A nanobody against a Bacteroidota phosphopantetheine adenylyltransferase

The target was phosphopantetheine adenylyltransferase from Bacteroidota, with this sequence: MKKAVFSGSFDPITKGHEDIVMKALPLFDEVIVAIGINNVKKYTFSLEQRIQWIKDTFADCPKVKVMSYEGLTVNFCKENGANFIIRGLRGAADLEYETTIAEANKKINPDVETVFFLTEPSLRCVSSTVVKDLLKHNYPVAGFVPDKVVIKSI

The starting nanobody, numbered sequentially along its chain, was: QVQLVESGGGLVQAGDSLTLSCAASGRTSSIYTMGWFRQHPGKEREFVASILLIGSGTYYADSVKGRFTISRDDVKNMVYLQMNSLKPEDTAVYYCAAGLELEFYTEAEEYNYWGQGTQVTVSS

The predicted pose of the binder on its target:
Amino acid sequence: MKKAVFSGSFDPITKGHEDIVMKALPLFDEVIVAIGINNVKKYTFSLEQRIQWIKDTFADCPKVKVMSYEGLTVNFCKENGANFIIRGLRGAADLEYETTIAEANKKINPDVETVFFLTEPSLRCVSSTVVKDLLKHNYPVAGFVPDKVVIKSI
Amino acid sequence: QVQLVESGGGLVQAGDSLTLSCAASGRTSSIYTMGWFRQHPGKEREFVASILLIGSGTYYADSVKGRFTISRDDVKNMVYLQMNSLKPEDTAVYYCAAGLELEFYTEAEEYNYWGQGTQVTVSS
């Protein structure tokens, strides 16, 4: 059984996140979309809301599970029998950053491999930060979040 | 649980070098990233540099890249910031930070522990 973890804050989930998960689904038996919790971080949206948006986004995808966790992603992988971490790459600058993190993760848990998917060019400018900025200025976000995600205001 | 104490700040002239030190104590086995932030008067803390405590990775803000070097001494539980070619714009209170996650976060809100800060003043 090939299980993969796609971690992030998902504050909120974006079309960029959705794209990466959809690209991963053919390669794995299960994809865990995992919300990492940092107790000192102030999130814009509640954990409950963020979980529900992910569930709504992937409602028709039985391979997708939604979980939250604290601590290292590689430990979460071990606890759940996942041998893969999924990451998206938007460009060359991301590669240096992401390979350095992947190497450090491997030192902690040699049983976990990091798999990278290239972000669609049209989605490279899409991020949770952009979504929050648009909401702050009362601009529509429909083109930036999954179709089933409805966000009224910040 | 983890205490961070910075040292090495002071008054220097433009072009000088200065080394900041951060001593970590307590439950240091729980931290995976350490970094430096700085706060200019009336501004929010801004990212300077970070270092992974496993592996060899470092990450720098563009404004200091090539001038500043972050390093660590695992035996002493110390992280250092070597600051070369200092400019008046580098004048700030410098803070050491530590995180529980293995990431190069550039936002202060991602870091779990903070030192008290050390003043660096660069005169022209």

All structures and binding effects described here were computed, and none was measured.

The first step put tryptophan in place of the binder's Tyr111, and predicted binding matched the starting design's. Either ring in this CDR3 position only grazed target Val40. A salt bridge appeared between binder Glu103 and target Arg87 without evident benefit, and the starting design remained the incumbent.

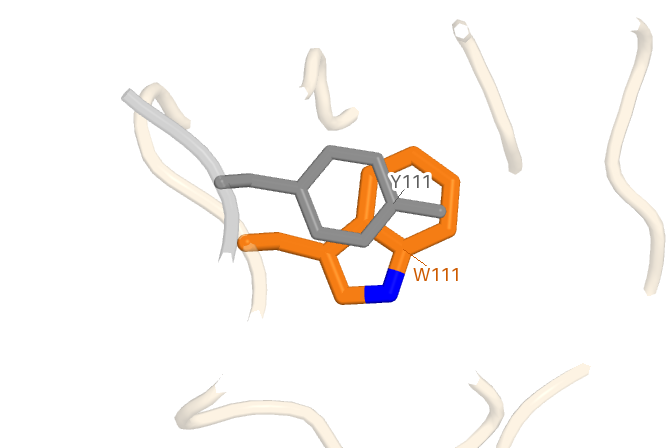
Tryptophan in place of Tyr111, with no target residue near enough to draw; close-ups show old side chains gray, new ones orange and target residues blue. These views use one predicted model apiece and draw its polar contacts as dashes; the text goes by what most predictions agree on, which may be fewer bonds.

Following isoleucine in place of Leu52 in CDR2 and phenylalanine in place of Leu102 in CDR3, the complex showed severely impaired predicted binding. The leucines had rested on a target helix, Leu52 against Ile101 and Leu102 against Ala104 and Asn105. The variant could not be placed reliably, leaving it unclear whether the altered branching or the larger ring was responsible.

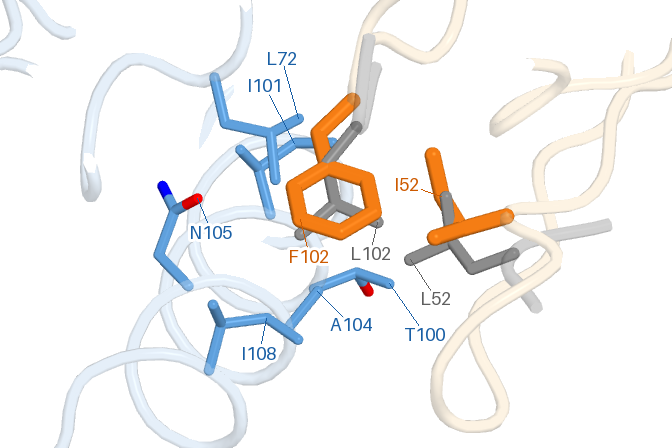
The substitutions at binder positions 52 and 102, beside target Ile101, Ala104 and Asn105.

When methionine was introduced in place of both Tyr32 in CDR1 and Leu52, predicted binding declined sharply. The original residues had covered the target's hydrophobic Leu72 and Ile101, respectively. Methionine is also hydrophobic, though more flexible, but no dependable pose emerged and neither substitution could be blamed alone.

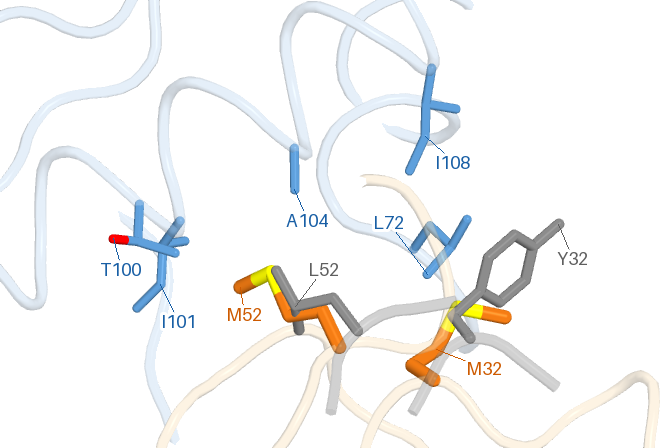
Methionines in place of Tyr32 and Leu52, near target Leu72 and Ile101.

Histidine in place of Tyr32 was a neutral change for predicted binding. The smaller ring still leaned on target Leu72, suggesting that this contact did not require tyrosine. Binder Tyr59 lost touch with target Tyr97, and the incumbent stayed.

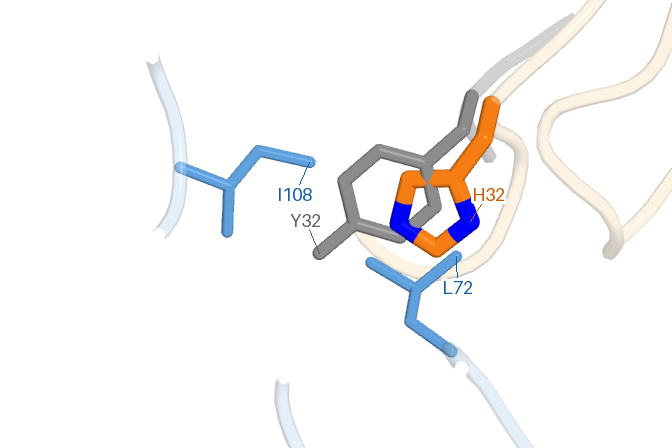
Histidine in place of Tyr32, with target Leu72 and Ile108.

With aspartate in place of Asn112 in CDR3, the target was predicted to be bound far worse than by the incumbent. The asparagine had hydrogen-bonded to target Asn38 and lain against Val40, whereas aspartate merely brushed Lys41. Binder Glu110 lost its backbone hydrogen bond to target Asn38 and its packing against Lys41, and binder Leu102 left target Asn105. New contacts, including binder Glu103 with target Arg87, did not compensate.

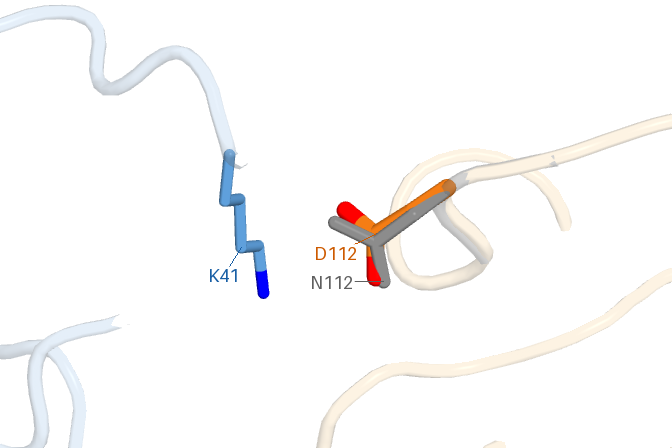
Aspartate in place of Asn112 near target Lys41, with the old binder laid onto the new pose.

For leucine in place of Ile54 together with alanine in place of Gly57, both in CDR2, the computed verdict was greatly weakened binding. Ile54 had sat against target Lys107 and Ile108, while Gly57 skimmed Thr100. Reshaping one side chain and adding another may have crowded the helix, but there was no trustworthy pose to confirm it.

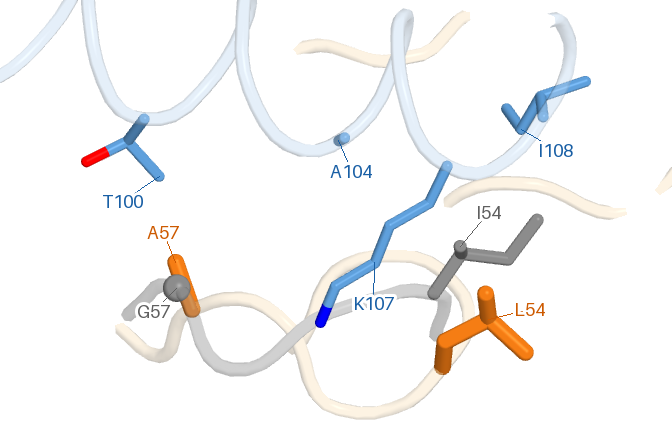
The substitutions at binder positions 54 and 57, with target Thr100, Lys107 and Ile108.

With valine in place of Ile54 and asparagine in place of Leu100 in CDR3, the nanobody ended up a stronger predicted binder. Valine kept target Lys107 and Ile108 and added Ala104, perhaps because the shorter branched side chain sat closer to the helix. Asparagine, like leucine, hardly reached target Leu72. Binder Glu101 gained contact with target Asn38, while binder Tyr59 left target Tyr97. The credit could not be divided, and both substitutions entered the new incumbent.

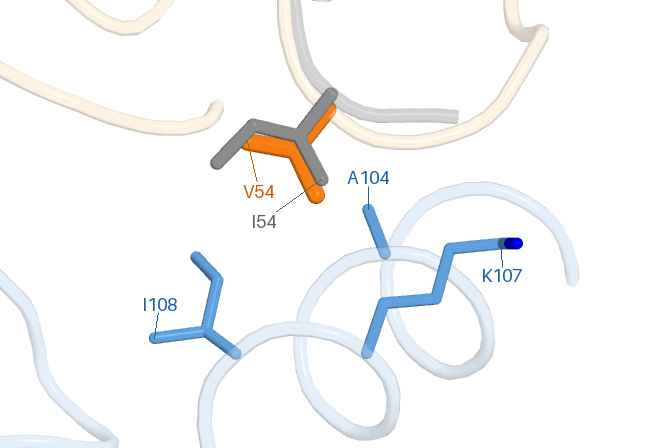
Valine in place of Ile54, with target Ala104, Lys107 and Ile108.

Following leucine in place of Gly99 in CDR3, the complex showed improved predicted binding. Neither residue made lasting contact with the target, so the effect was presumably indirect, perhaps a steadying of the loop once its flexible glycine was gone. Binder Tyr59 returned to target Tyr97 and binder Leu102 reached target Ile108, although binder Glu101 and Asn112 lost their packing against target Asn38 and Val40, respectively. Leu99 was carried forward.

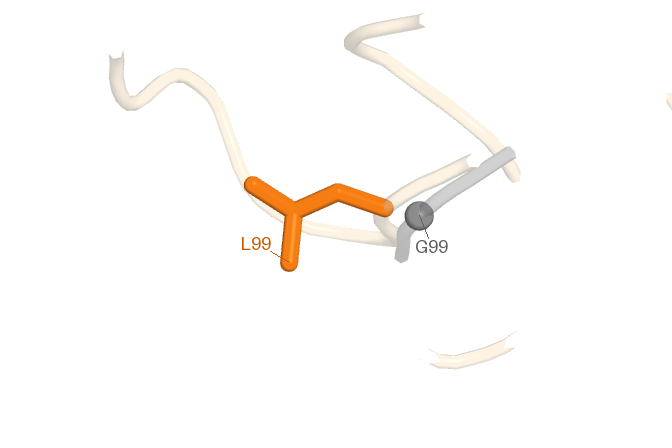
Leucine in place of Gly99, with no target residue near enough to draw.

When tyrosine was introduced in place of Glu101 in CDR3, predicted binding held steady. Glutamate had only grazed target Asn38 and Leu72, while tyrosine lay against Asn38 and Gly71 and hydrogen-bonded to the backbone of target Ile37. Why the richer contacts brought no gain was unclear, and the substitution was not kept.

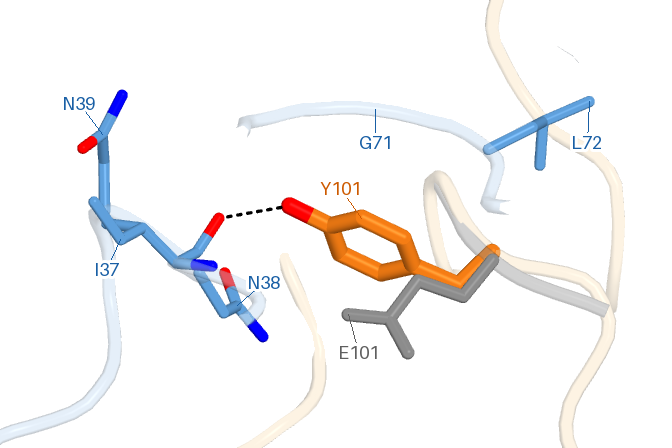
Tyrosine in place of Glu101, with target Ile37, Asn38, Gly71 and Leu72.

Arginine in place of Tyr32 was a setback for predicted binding. Tyrosine by then touched both target Leu72 and Ile108, and arginine kept only Leu72. Binder Val54 also lost target Lys107, and binder Leu102 lost target Ala104 and Asn105, despite a new salt bridge from binder Lys65 to target Glu96. A long, charged side chain at this hydrophobic patch may have unsettled the packing along the helix.

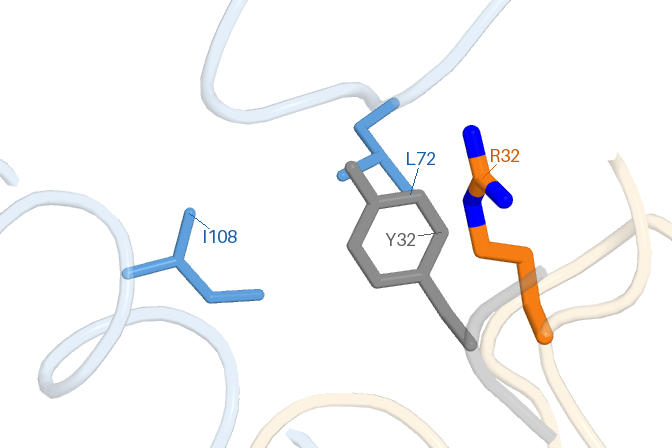
Arginine in place of Tyr32, with target Leu72 and Ile108.

With threonine in place of Gly57, the target was expected to be bound much worse than by the incumbent. Threonine pressed against target Thr100, which glycine had only skimmed, and binder Val54 gained target Ala104, but binder Tyr59 lost target Tyr97. Together with the earlier alanine-containing variant, this suggested that CDR2 needed the small size or backbone freedom of glycine here.

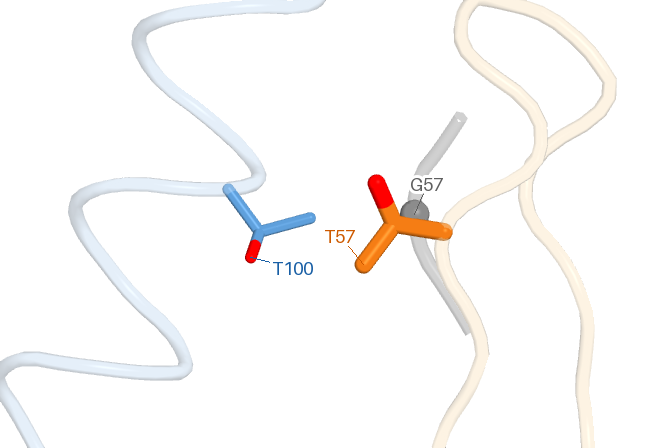
Threonine in place of Gly57, with target Thr100.

For tyrosine in place of Phe104 in CDR3, the computed verdict was improved binding. The ring still lay against target Tyr97 and Ile101, and its packing against Thr100 became a hydrogen bond, plausibly through the added hydroxyl. Binder Val54 also gained target Ala104. The hydrogen bonds to target Tyr97 from binder Glu103 and the backbone at position 104 disappeared, as did the contact of binder Leu102 with target Ile108. This variant became the incumbent.

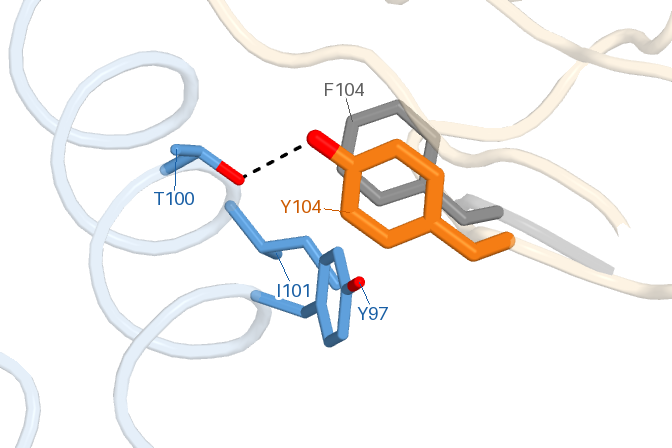
Tyrosine in place of Phe104, with target Tyr97, Thr100 and Ile101.

With phenylalanine in place of Tyr59 in CDR2 and proline in place of Asn100, the nanobody ended up binding much like the incumbent in the model. Phenylalanine still met target Tyr97, suggesting that the ring sufficed. Proline stayed on the fringe, near target Gly71 and Leu72, and binder Leu102 picked up target Leu72. Neither substitution was kept.

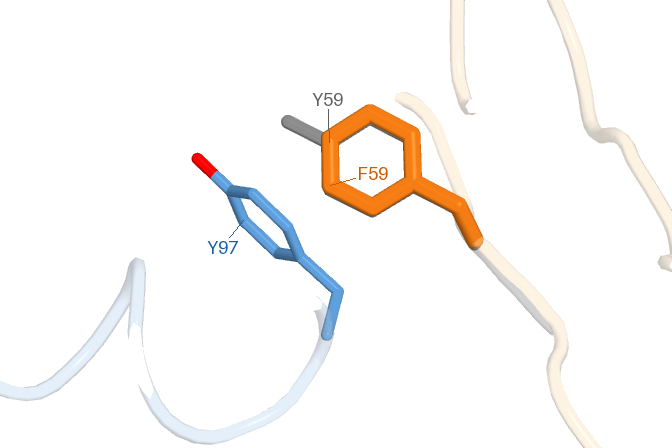
Phenylalanine in place of Tyr59, with target Tyr97.

Following aspartate in place of Gly55 in CDR2 and histidine in place of Glu110 in CDR3, the complex showed heavily impaired predicted binding. Aspartate pressed against target Ala104 and Lys107, where glycine had just brushed Lys107. Histidine touched and hydrogen-bonded to target Lys41, but lacked glutamate's salt bridge to it and the backbone hydrogen bond to Asn38. Binder Tyr104 also lost its hydrogen bond to target Thr100. Either the missing charge pair or crowding in CDR2 could have contributed.

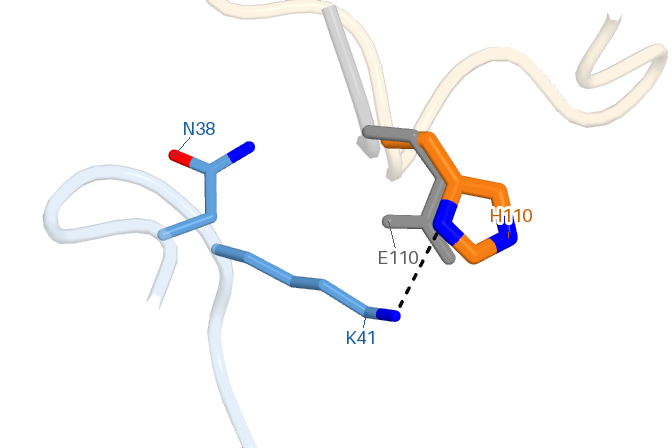
Histidine in place of Glu110, with target Asn38 and Lys41.

When methionine was introduced in place of Tyr104, predicted binding declined. Methionine touched target Tyr97, Thr100 and Ile101, and the hydrogen bonds to Tyr97 returned, but the one to Thr100 was gone. Binder Tyr32, Leu52 and Val54 also lost contacts along the helix. A rigid ring with a polar tip appeared to suit this site better than a flexible chain.

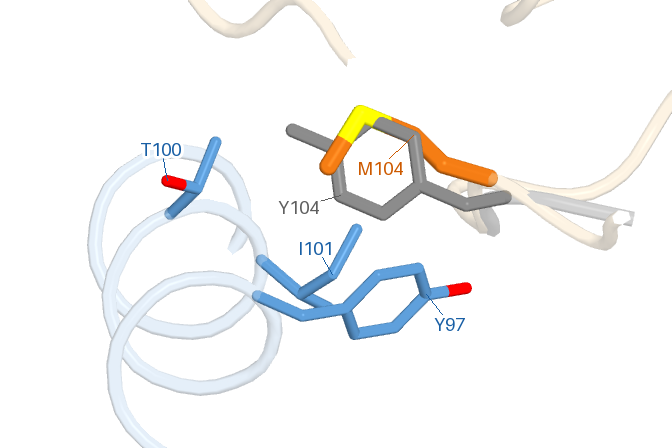
Methionine in place of Tyr104, with target Tyr97, Thr100 and Ile101.

Aspartate in place of Asn112, tried again on the current incumbent, was a setback for predicted binding, though a smaller one than before. This time aspartate kept the hydrogen bond to target Asn38 and touched Val40. In both attempts, however, binder Glu110 lost its backbone bond to target Asn38 and binder Leu102 left target Asn105, suggesting that the added charge disturbed how CDR3 lay.

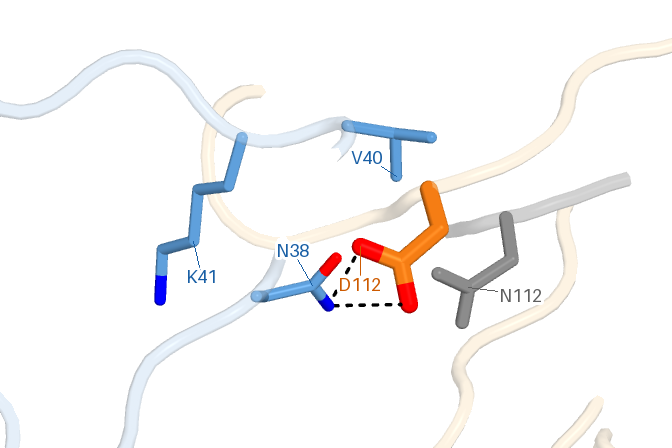
Aspartate in place of Asn112, with target Asn38, Val40 and Lys41.

With valine in place of Tyr32, the target was predicted to be bound about as well as by the incumbent, which stayed. Valine held target Leu72 and gave up Ile108. Arginine had done the same, so its penalty probably came from its charge or length rather than that lost contact.

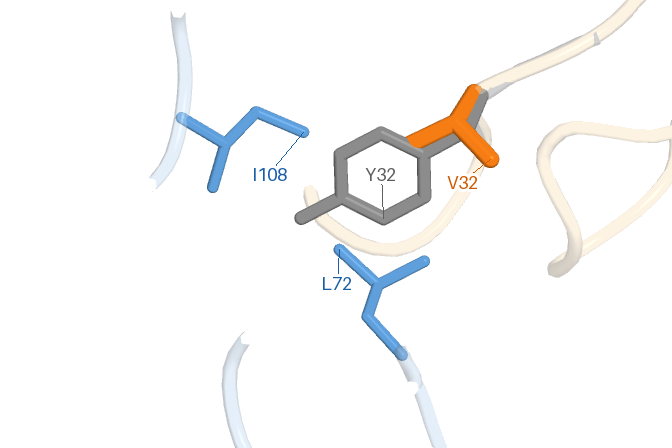
Valine in place of Tyr32, with target Leu72 and Ile108.

For phenylalanine in place of Leu52, the computed verdict was essentially unchanged binding. The ring covered target Thr100 and Ile101 as leucine had, and binder Leu102 gained target Leu72. There seemed to be room for a larger hydrophobic group but no reward for it, and leucine stayed.

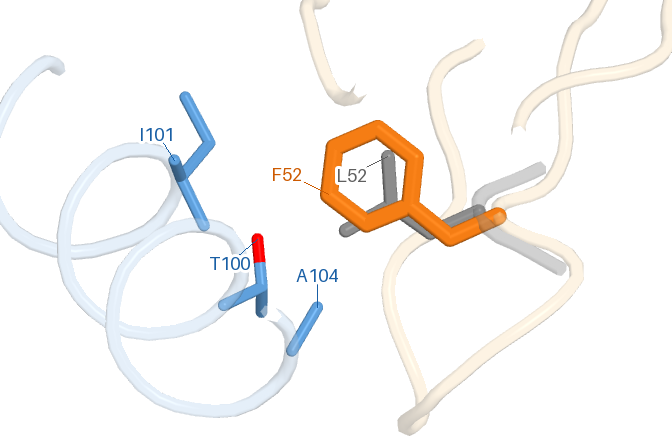
Phenylalanine in place of Leu52, with target Thr100, Ile101 and Ala104.

The best design carried Val54, Leu99, Asn100 and Tyr104, had a confidently modelled interface, and was predicted to bind far better than the start. Its sequence was: QVQLVESGGGLVQAGDSLTLSCAASGRTSSIYTMGWFRQHPGKEREFVASILLVGSGTYYADSVKGRFTISRDDVKNMVYLQMNSLKPEDTAVYYCAALNELEYYTEAEEYNYWGQGTQVTVSS

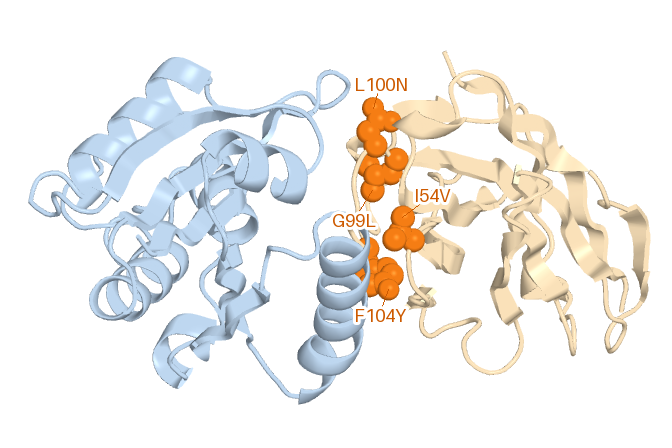
The final complex, with the target pale blue, the binder pale orange and side chains that differ from the start as orange spheres.

Overall, the predictions favored largely hydrophobic coverage of the target helix from Tyr97 to Ile108. On the binder, that meant tyrosine at 104 to meet target Tyr97 and Ile101 and hydrogen-bond to Thr100, an aromatic ring at 59, leucine or phenylalanine at 52, and leucine at 102. Valine at 54 was favored in company with Asn100, and leucine at 99 helped without steady target contact. Against target Leu72, binder position 32 accepted tyrosine, histidine or valine.

The favored polar contacts joined binder Glu110 to target Lys41 and Asn38, and binder Asn112 to target Asn38. The final model also paired binder Glu103 with target Arg87, binder Ser56 with target Glu103 and binder Lys65 with target Tyr97, though none of those binder residues was varied. The predictions argued against arginine at binder position 32, methionine at 104, aspartate at 112 and enlarging Gly57, and, on evidence from a paired substitution only, against replacing Gly55 or Glu110.